Engineer: The target is a putative pre-16S rRNA nuclease from Gammaproteobacteria, and the chain shown may be only one domain of it. The binder is a nanobody of 118 residues. Both are numbered sequentially along the chains shown.

Target sequence: MIVIGLDFGLKHLGVSVGDTHSCVANPVGSIYSKSNNFFVKLDAIIRQWCPALIVIGMPLNADGTKQPLSGLVTQFGNQCKERYNLNIEYVDERWTTVEAKAQLFAEGGVKKLDKSLIDAASAQIILQQWFDINSRKS

Starting nanobody: QVQLVESGGGLVRPGGSLRLSCAASGSTSNIIYMGWYRQAPGKQRELVARILTLDLTDYADSVKGRFTISRDNAKNAVYLQMNSLKPEDTAVYYCNARILRLRPVDYWGQGTQVTVSS

Computed backbone of the complex, before any changes:
Amino acid sequence: MIVIGLDFGLKHLGVSVGDTHSCVANPVGSIYSKSNNFFVKLDAIIRQWCPALIVIGMPLNADGTKQPLSGLVTQFGNQCKERYNLNIEYVDERWTTVEAKAQLFAEGGVKKLDKSLIDAASAQIILQQWFDINSRKS
Amino acid sequence: QVQLVESGGGLVRPGGSLRLSCAASGSTSNIIYMGWYRQAPGKQRELVARILTLDLTDYADSVKGRFTISRDNAKNAVYLQMNSLKPEDTAVYYCNARILRLRPVDYWGQGTQVTVSS
Repeated sequence: MIVIGLDFGLKHLGVSVGDTHSCVANPVGSIYSKSNNFFVKLDAIIRQWCPALIVIGMPLNADGTKQPLSGLVTQFGNQCKERYNLNIEYVDERWTTVEAKAQLFAEGGVKKLDKSLIDAASAQIILQQWFDINSRKS
Repeated sequence: QVQLVESGGGLVRPGGSLRLSCAASGSTSNIIYMGWYRQAPGKQRELVARILTLDLTDYADSVKGRFTISRDNAKNAVYLQMNSLKPEDTAVYYCNARILRLRPVDYWGQGTQVTVSS
């Protein structure tokens, strides 16, 4: 089944795609919205891929308590569920680190990375972590 | 399946320009991204530029500021505008499309030669 991975932020939404048959996450892009309304472009992505599931990263403090952004992520997930009639699952981001993101982009030395490329890679990491968790449930 | 047909390669002097074109045919709804790779003799094929579904572009550092990738969705075509060409840009340039069909699969064109020589 097709799965869309999302990295939710206040102005940027990172997007990734994969299929549970291969469990490989691929970057799709980043949606910018100053108003935090990503649905115009996200609608087109959902129409294109027809996913069975949306996976969203959940930012938490190291002790597992919620951050202010955690509530906005949950609200965004509920909006996606209502709009698309899809199940929403969350991936705990406490252990997806800046180092993991840096490893995707650190080939060839230290570089100033494009924010949109970072967002797409972050969504890729989120979806890949979801695949890794679910492949362990065999 | 997807077929990729490149055009626009050739011989050019240093500082010159070329525009590569790649037309995709077949089932194009499954394309995650399209792009260009190049391979010089005795070297590994390397990414030059790619364009993702949301028009996010990704360039090799060696071509940033000189090359521009663009897409025409109506024609299912991708273009590479190559400016300020250098002898080190000499290579066979391959169009690439990554398609998600149960797993990611890369499709390749047959390649087009670009030669930059004084």

Where does the nanobody sit?

Analyst: On a mostly greasy patch of the target. Strand residues Ile2, Val15, Val17, Val28 and Ile31 line it, with helix residues Ile45, Trp49 and Leu117 alongside. Polar groups such as Asp19, Ser22 and Ser116 are interspersed. The nanobody covers it with all three CDRs. The structures are modelled, and whether a mutation strengthens, weakens or preserves binding is likewise a computed judgement, not a measurement.

Engineer: The first variant carries p.Leu54Pro, in CDR2. What does Leu54 do beforehand?

Analyst: It nestles among the target's Val28, Gly29, Ile31 and Ile45. The mutation is predicted to be strongly deleterious, so the working design is unchanged. The model no longer places the nanobody with confidence. Proline is smaller and its ring restricts the backbone, which probably suits this pocket poorly.

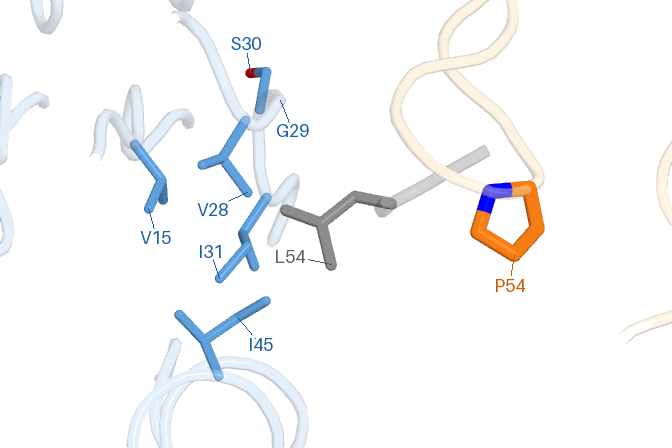
p.Leu54Pro, old side chain gray and new one orange, laid onto the earlier pose beside the target's Val28, Gly29, Ile31 and Ile45 in blue. Each close-up shows one of several predicted models, with close polar atoms joined by dashes; the text goes by what most predictions agree on, which may be fewer bonds.

Engineer: Now CDR3, with p.Leu100Phe. Leu100 lies against the target's Ile2, Val17, Gly18 and Trp49. Does an aromatic ring fit there?

Analyst: This variant, too, is predicted to be strongly deleterious, and Leu100 stays. No reliable placement emerges, so there are no new contacts to read. Phenylalanine is also hydrophobic, so its larger, rigid ring is the likelier problem.

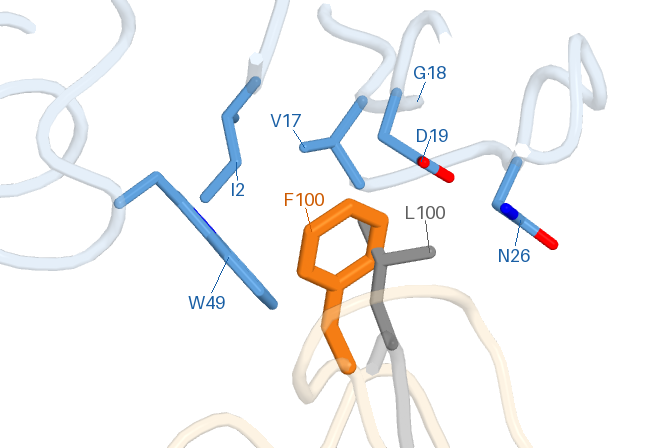
p.Leu100Phe near the target's Ile2, Val17, Gly18 and Trp49.

Engineer: In CDR1, p.Ile32Arg replaces a side chain that touches the target's Val17, Asn26 and Trp49. What follows?

Analyst: A strongly deleterious effect is predicted, and the working design keeps Ile32. Again the binding pose becomes unreliable. Arginine brings a positive charge to a largely nonpolar contact, a plausible cause.

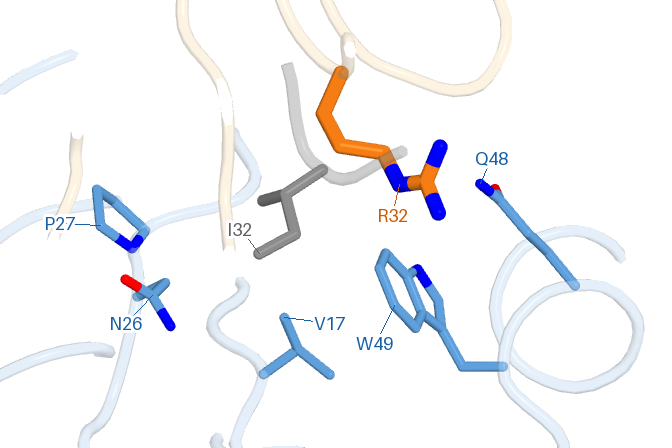
p.Ile32Arg near the target's Val17, Asn26 and Trp49.

Engineer: The next mutation is subtler: p.Leu56Ile, in CDR2. Leu56 contacts the target's Gly29, Ser116 and Leu117.

Analyst: Even so, it is predicted to be deleterious, though less severely, and is not kept. Ile56 still meets Ser116 and Leu117 but loses Gly29. Away from the mutation, the nanobody's Leu102 loses its backbone hydrogen bonds with the target's Ser22. The differently branched side chain may fill the space less well, but the contacts don't show how that reaches Leu102.

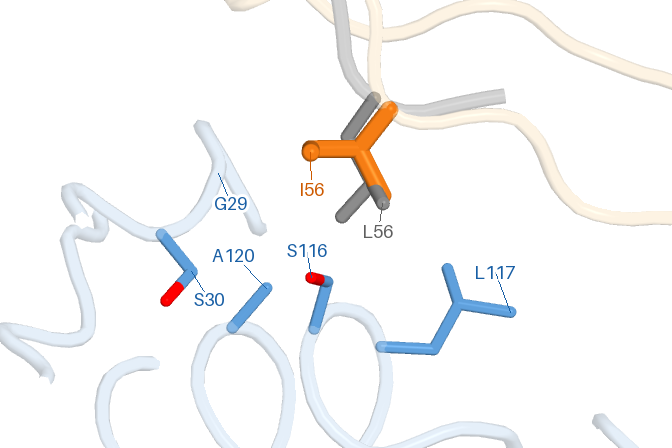
p.Leu56Ile near the target's Gly29, Ser116 and Leu117.

Engineer: Leu102 itself changes next, through p.Leu102Arg in CDR3. Its side chain rests on the target's His21, and its backbone hydrogen-bonds to Ser22.

Analyst: This one is predicted to be beneficial, so Arg102 enters the working design. It still packs against His21 and keeps one of the backbone hydrogen bonds to Ser22. Elsewhere, the nanobody's Leu54 gains a backbone hydrogen bond with the target's Val28. A charged, polar side chain may simply suit this more polar edge better than leucine, although no new side-chain bond appears.

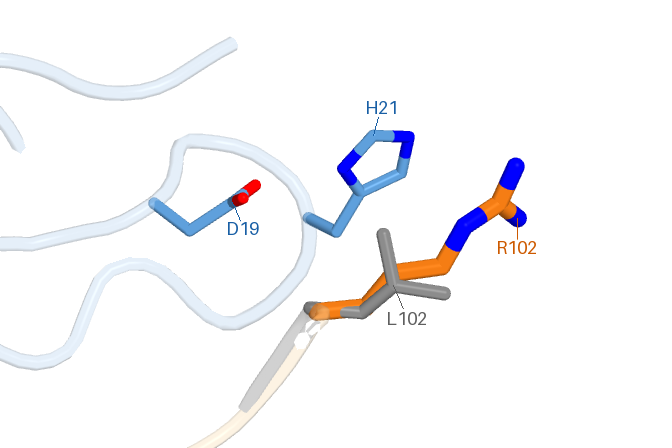
p.Leu102Arg near the target's Asp19 and His21.

Engineer: With Arg102 in place, p.Pro104Ala comes next, also in CDR3. Pro104 now touches only the target's Val24.

Analyst: The mutation is predicted to be beneficial, and Ala104 is carried forward. Its backbone hydrogen-bonds to the target's Asp19, while the nanobody's Leu100 also reaches Asp19 and Arg103 meets His21. There is a cost: Arg102 loses its contacts with His21 and Ser22. Replacing proline's ring with a small methyl group may let the loop settle differently.

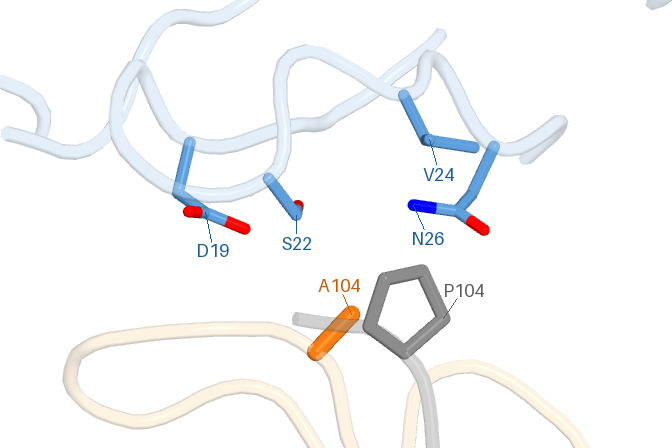
p.Pro104Ala near the target's Asp19, Ser22, Val24 and Asn26.

Engineer: Back to Leu100, this time with p.Leu100Ala. The leucine now contacts the target's Ile2, Val17, Gly18, Asp19 and Trp49. Is a smaller side chain tolerated?

Analyst: No; a strongly deleterious effect is predicted, and leucine remains. Ala100 retains only Trp49. The nanobody's Arg101 and Arg102 pick up hydrogen bonds to the target's Trp49 and Asp19, but these don't appear to compensate. Alanine is probably too small to cover the greasy surface.

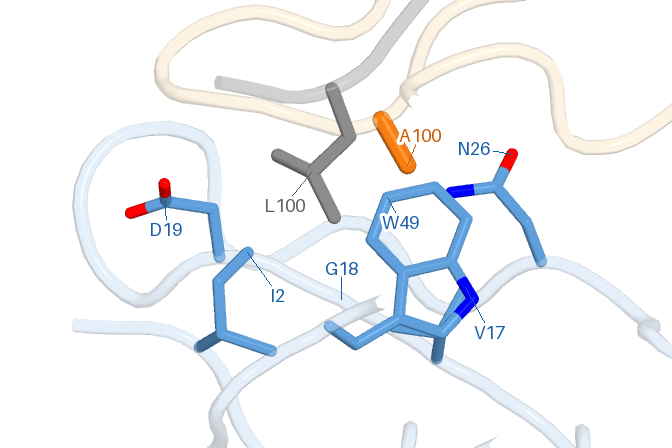
p.Leu100Ala near the target's Ile2, Val17, Gly18, Asp19 and Trp49.

Engineer: What about p.Tyr33Leu in CDR1? Tyr33 only grazes the target's Asn26 and Pro27.

Analyst: Despite that light touch, the variant is predicted to be strongly deleterious, and Tyr33 is retained. Leu33 makes no lasting contact with the target. Losing the aromatic ring and its hydroxyl may matter, but such slight contacts don't account for so large an effect.

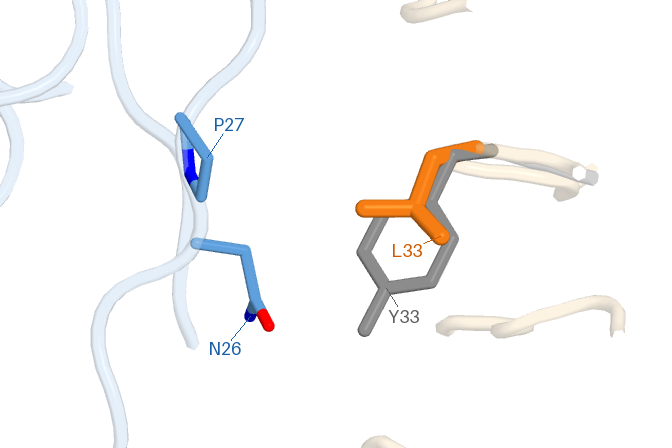
p.Tyr33Leu near the target's Asn26 and Pro27.

Engineer: Position 104 returns with p.Ala104Ser. The alanine's backbone holds a hydrogen bond to the target's Asp19.

Analyst: Serine here is predicted to be deleterious, so alanine stays. The bond to Asp19 disappears, as do the nanobody's contacts from Asn30 to Trp49 and from Arg103 to His21. Serine is slightly larger and more polar, which may disturb the loop, but the contacts don't reveal how one hydroxyl does so.

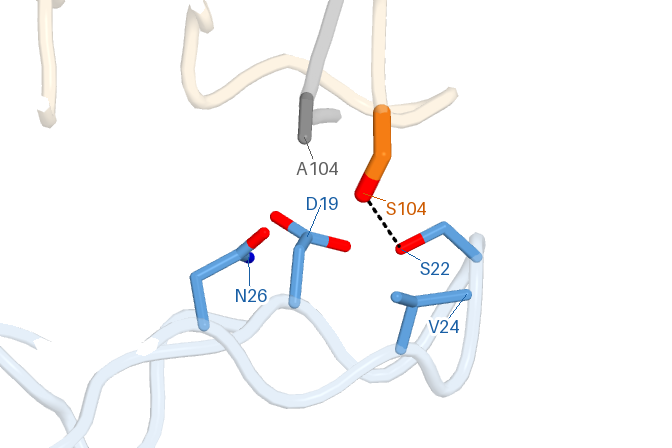
p.Ala104Ser near the target's Asp19, Ser22, Val24 and Asn26.

Engineer: In CDR2, p.Leu52Val trims a side chain that packs against the target's Pro27 and Val28.

Analyst: That small trim is predicted to be strongly deleterious, and Leu52 is kept. Val52 holds on to Val28 but not Pro27, and the whole pose shifts. The nanobody's Thr53 and Leu54 lose their contacts with Val28. New ones form elsewhere, including Ile32 with Val28 and Asp55 with the target's Lys41. Valine's shorter side chain probably leaves this spot underfilled.

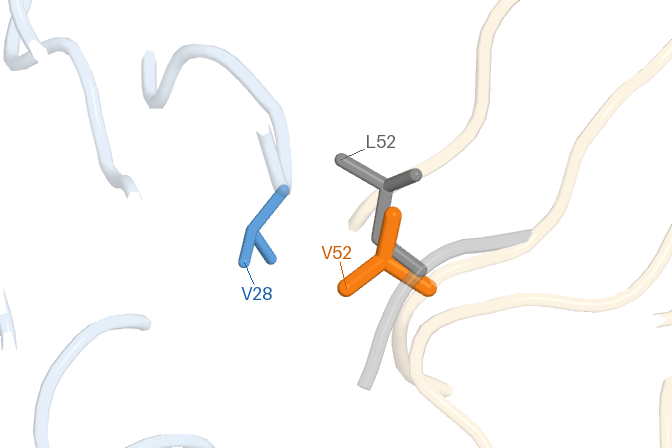
p.Leu52Val, with the old binder laid onto the new pose, near the target's Val28.

Engineer: Then p.Leu54Tyr. Leu54 now packs against the target's Val28, Gly29 and Ile45, and shares a backbone hydrogen bond with Val28.

Analyst: Tyrosine is predicted to be strongly deleterious, leaving Leu54 in the working design. The model loses confidence in the placement. The bulky ring and polar hydroxyl are likely a poor match for a pocket that accommodates leucine.

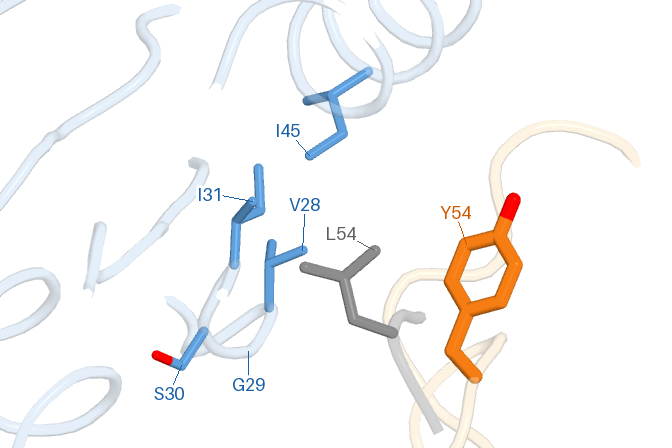
p.Leu54Tyr laid onto the earlier pose, near the target's Val28, Gly29, Ile31 and Ile45.

Engineer: And p.Arg50Trp, also in CDR2? Arg50 only brushes the target's Pro27.

Analyst: Here as well, the prediction is strongly deleterious, and arginine stays. No dependable pose results. Tryptophan removes a charge and adds a broad aromatic ring, either of which could disrupt the surroundings, but Arg50's faint contact doesn't explain the severity.

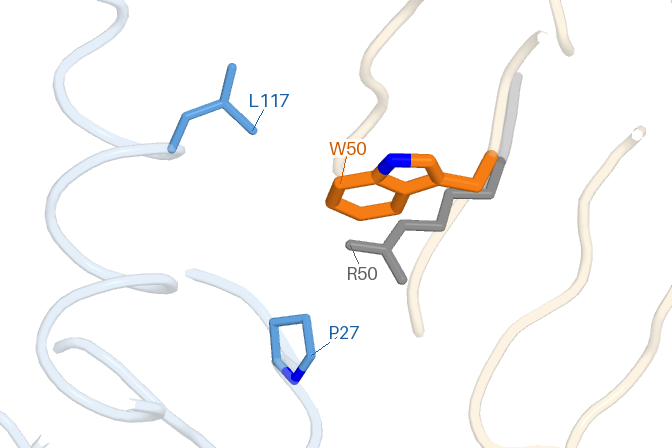
p.Arg50Trp laid onto the earlier pose, near the target's Pro27 and Leu117.

Engineer: Position 56 comes up again, with p.Leu56Thr. The leucine now touches the target's Ser116 and Leu117.

Analyst: Threonine is predicted to be beneficial and joins the working design. It keeps both contacts and adds a hydrogen bond to Ser116, while the nanobody's Leu54 gains contact with Val15. Threonine's hydroxyl gives Ser116 a polar partner, and its methyl group can still rest on Leu117, which probably explains the gain.

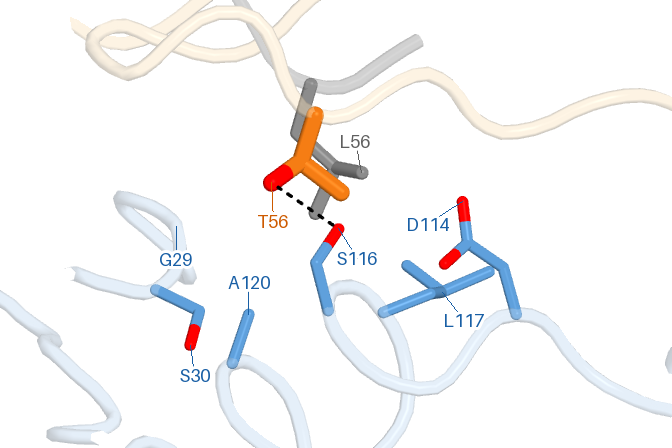
p.Leu56Thr near the target's Gly29, Asp114, Ser116 and Leu117.

Engineer: Does that threonine side chain matter? The next variant, p.Thr56Gly, removes it, along with its packing and its hydrogen bond to Ser116.

Analyst: Glycine is predicted to be deleterious, so Thr56 stays. Only fleeting contact with Asp114, Ser116 and Leu117 remains. The nanobody's Asn30 gains a hydrogen bond to the backbone of the target's Gln48, apparently without making up the loss. With no side chain, glycine can neither pack nor bond as threonine does.

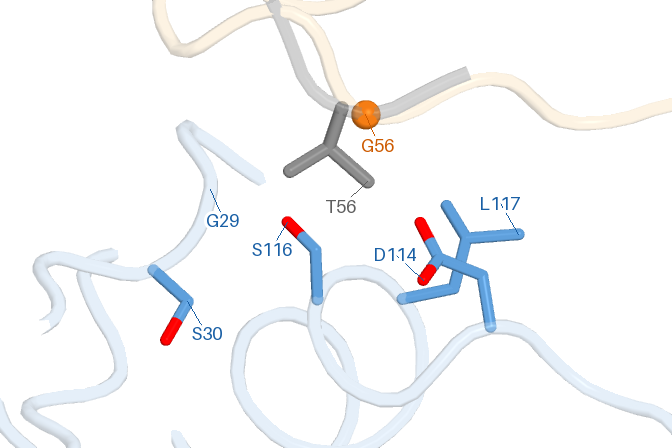
p.Thr56Gly near the target's Gly29, Asp114, Ser116 and Leu117.

Engineer: Next door, p.Thr57Arg alters a residue that barely meets the target's Asp114 and Leu117.

Analyst: This mutation is predicted to be neutral, and the working design keeps Thr57. Arg57 has only a faint contact with Leu117. The side chain probably points largely away from the target, so its size and charge count for little.

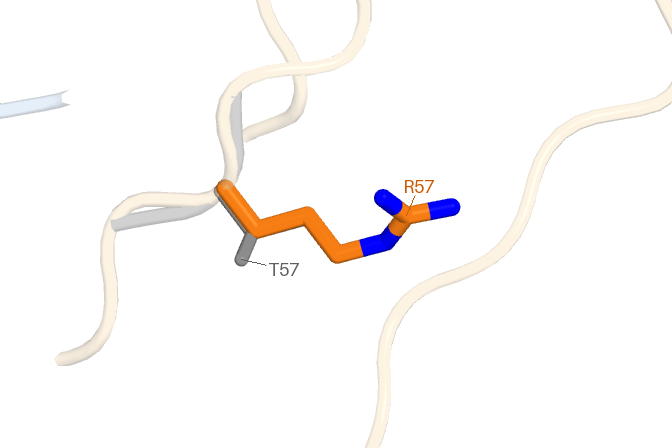
p.Thr57Arg, with no target residue close enough to be drawn.

Engineer: Which design stands at the end?

Analyst: The one carrying p.Leu102Arg, p.Pro104Ala and p.Leu56Thr. Together they are predicted to be strongly beneficial relative to the start, and the modelled interface is confident.

Final nanobody: QVQLVESGGGLVRPGGSLRLSCAASGSTSNIIYMGWYRQAPGKQRELVARILTLDTTDYADSVKGRFTISRDNAKNAVYLQMNSLKPEDTAVYYCNARILRRRAVDYWGQGTQVTVSS

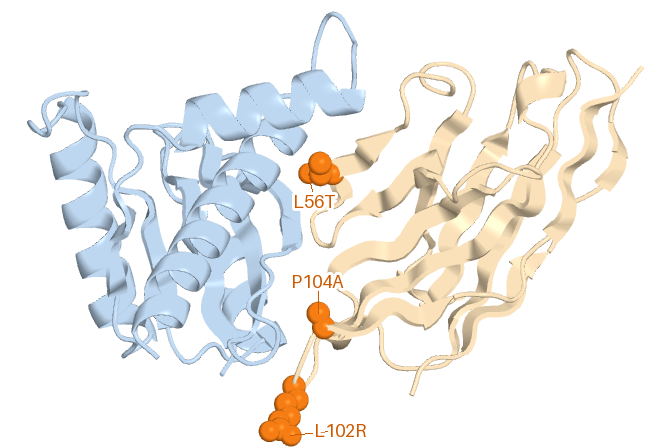
The whole complex, target pale blue and nanobody pale orange, with the side chains that differ from the start as orange spheres.

Engineer: So what does this target want from a binder?

Analyst: The predictions favor a greasy core with selected polar contacts around it. Leucine suits positions 52, 54 and 100: valine is too little at 52, alanine falls short at 100, and phenylalanine at 100 or tyrosine at 54 fares badly. Ile32 should stay nonpolar, since arginine is disfavored there. Position 56 favors threonine, which both packs and hydrogen-bonds to the target's Ser116; leucine, isoleucine and glycine all rank below it.

At 104, small, nonpolar alanine is favored over proline and serine, perhaps because its backbone can bond to Asp19. Arginine is favored over leucine at 102, but its benefit is harder to explain, because its own target contacts vanish once Ala104 arrives. Tyr33 and Arg50 are best left alone, at least against the replacements seen here, even though they hardly touch the target. Position 57 appears more permissive. What to avoid, then, is charge in the greasy core, oversized rings in its leucine pockets, and trimming the side chains that fill it.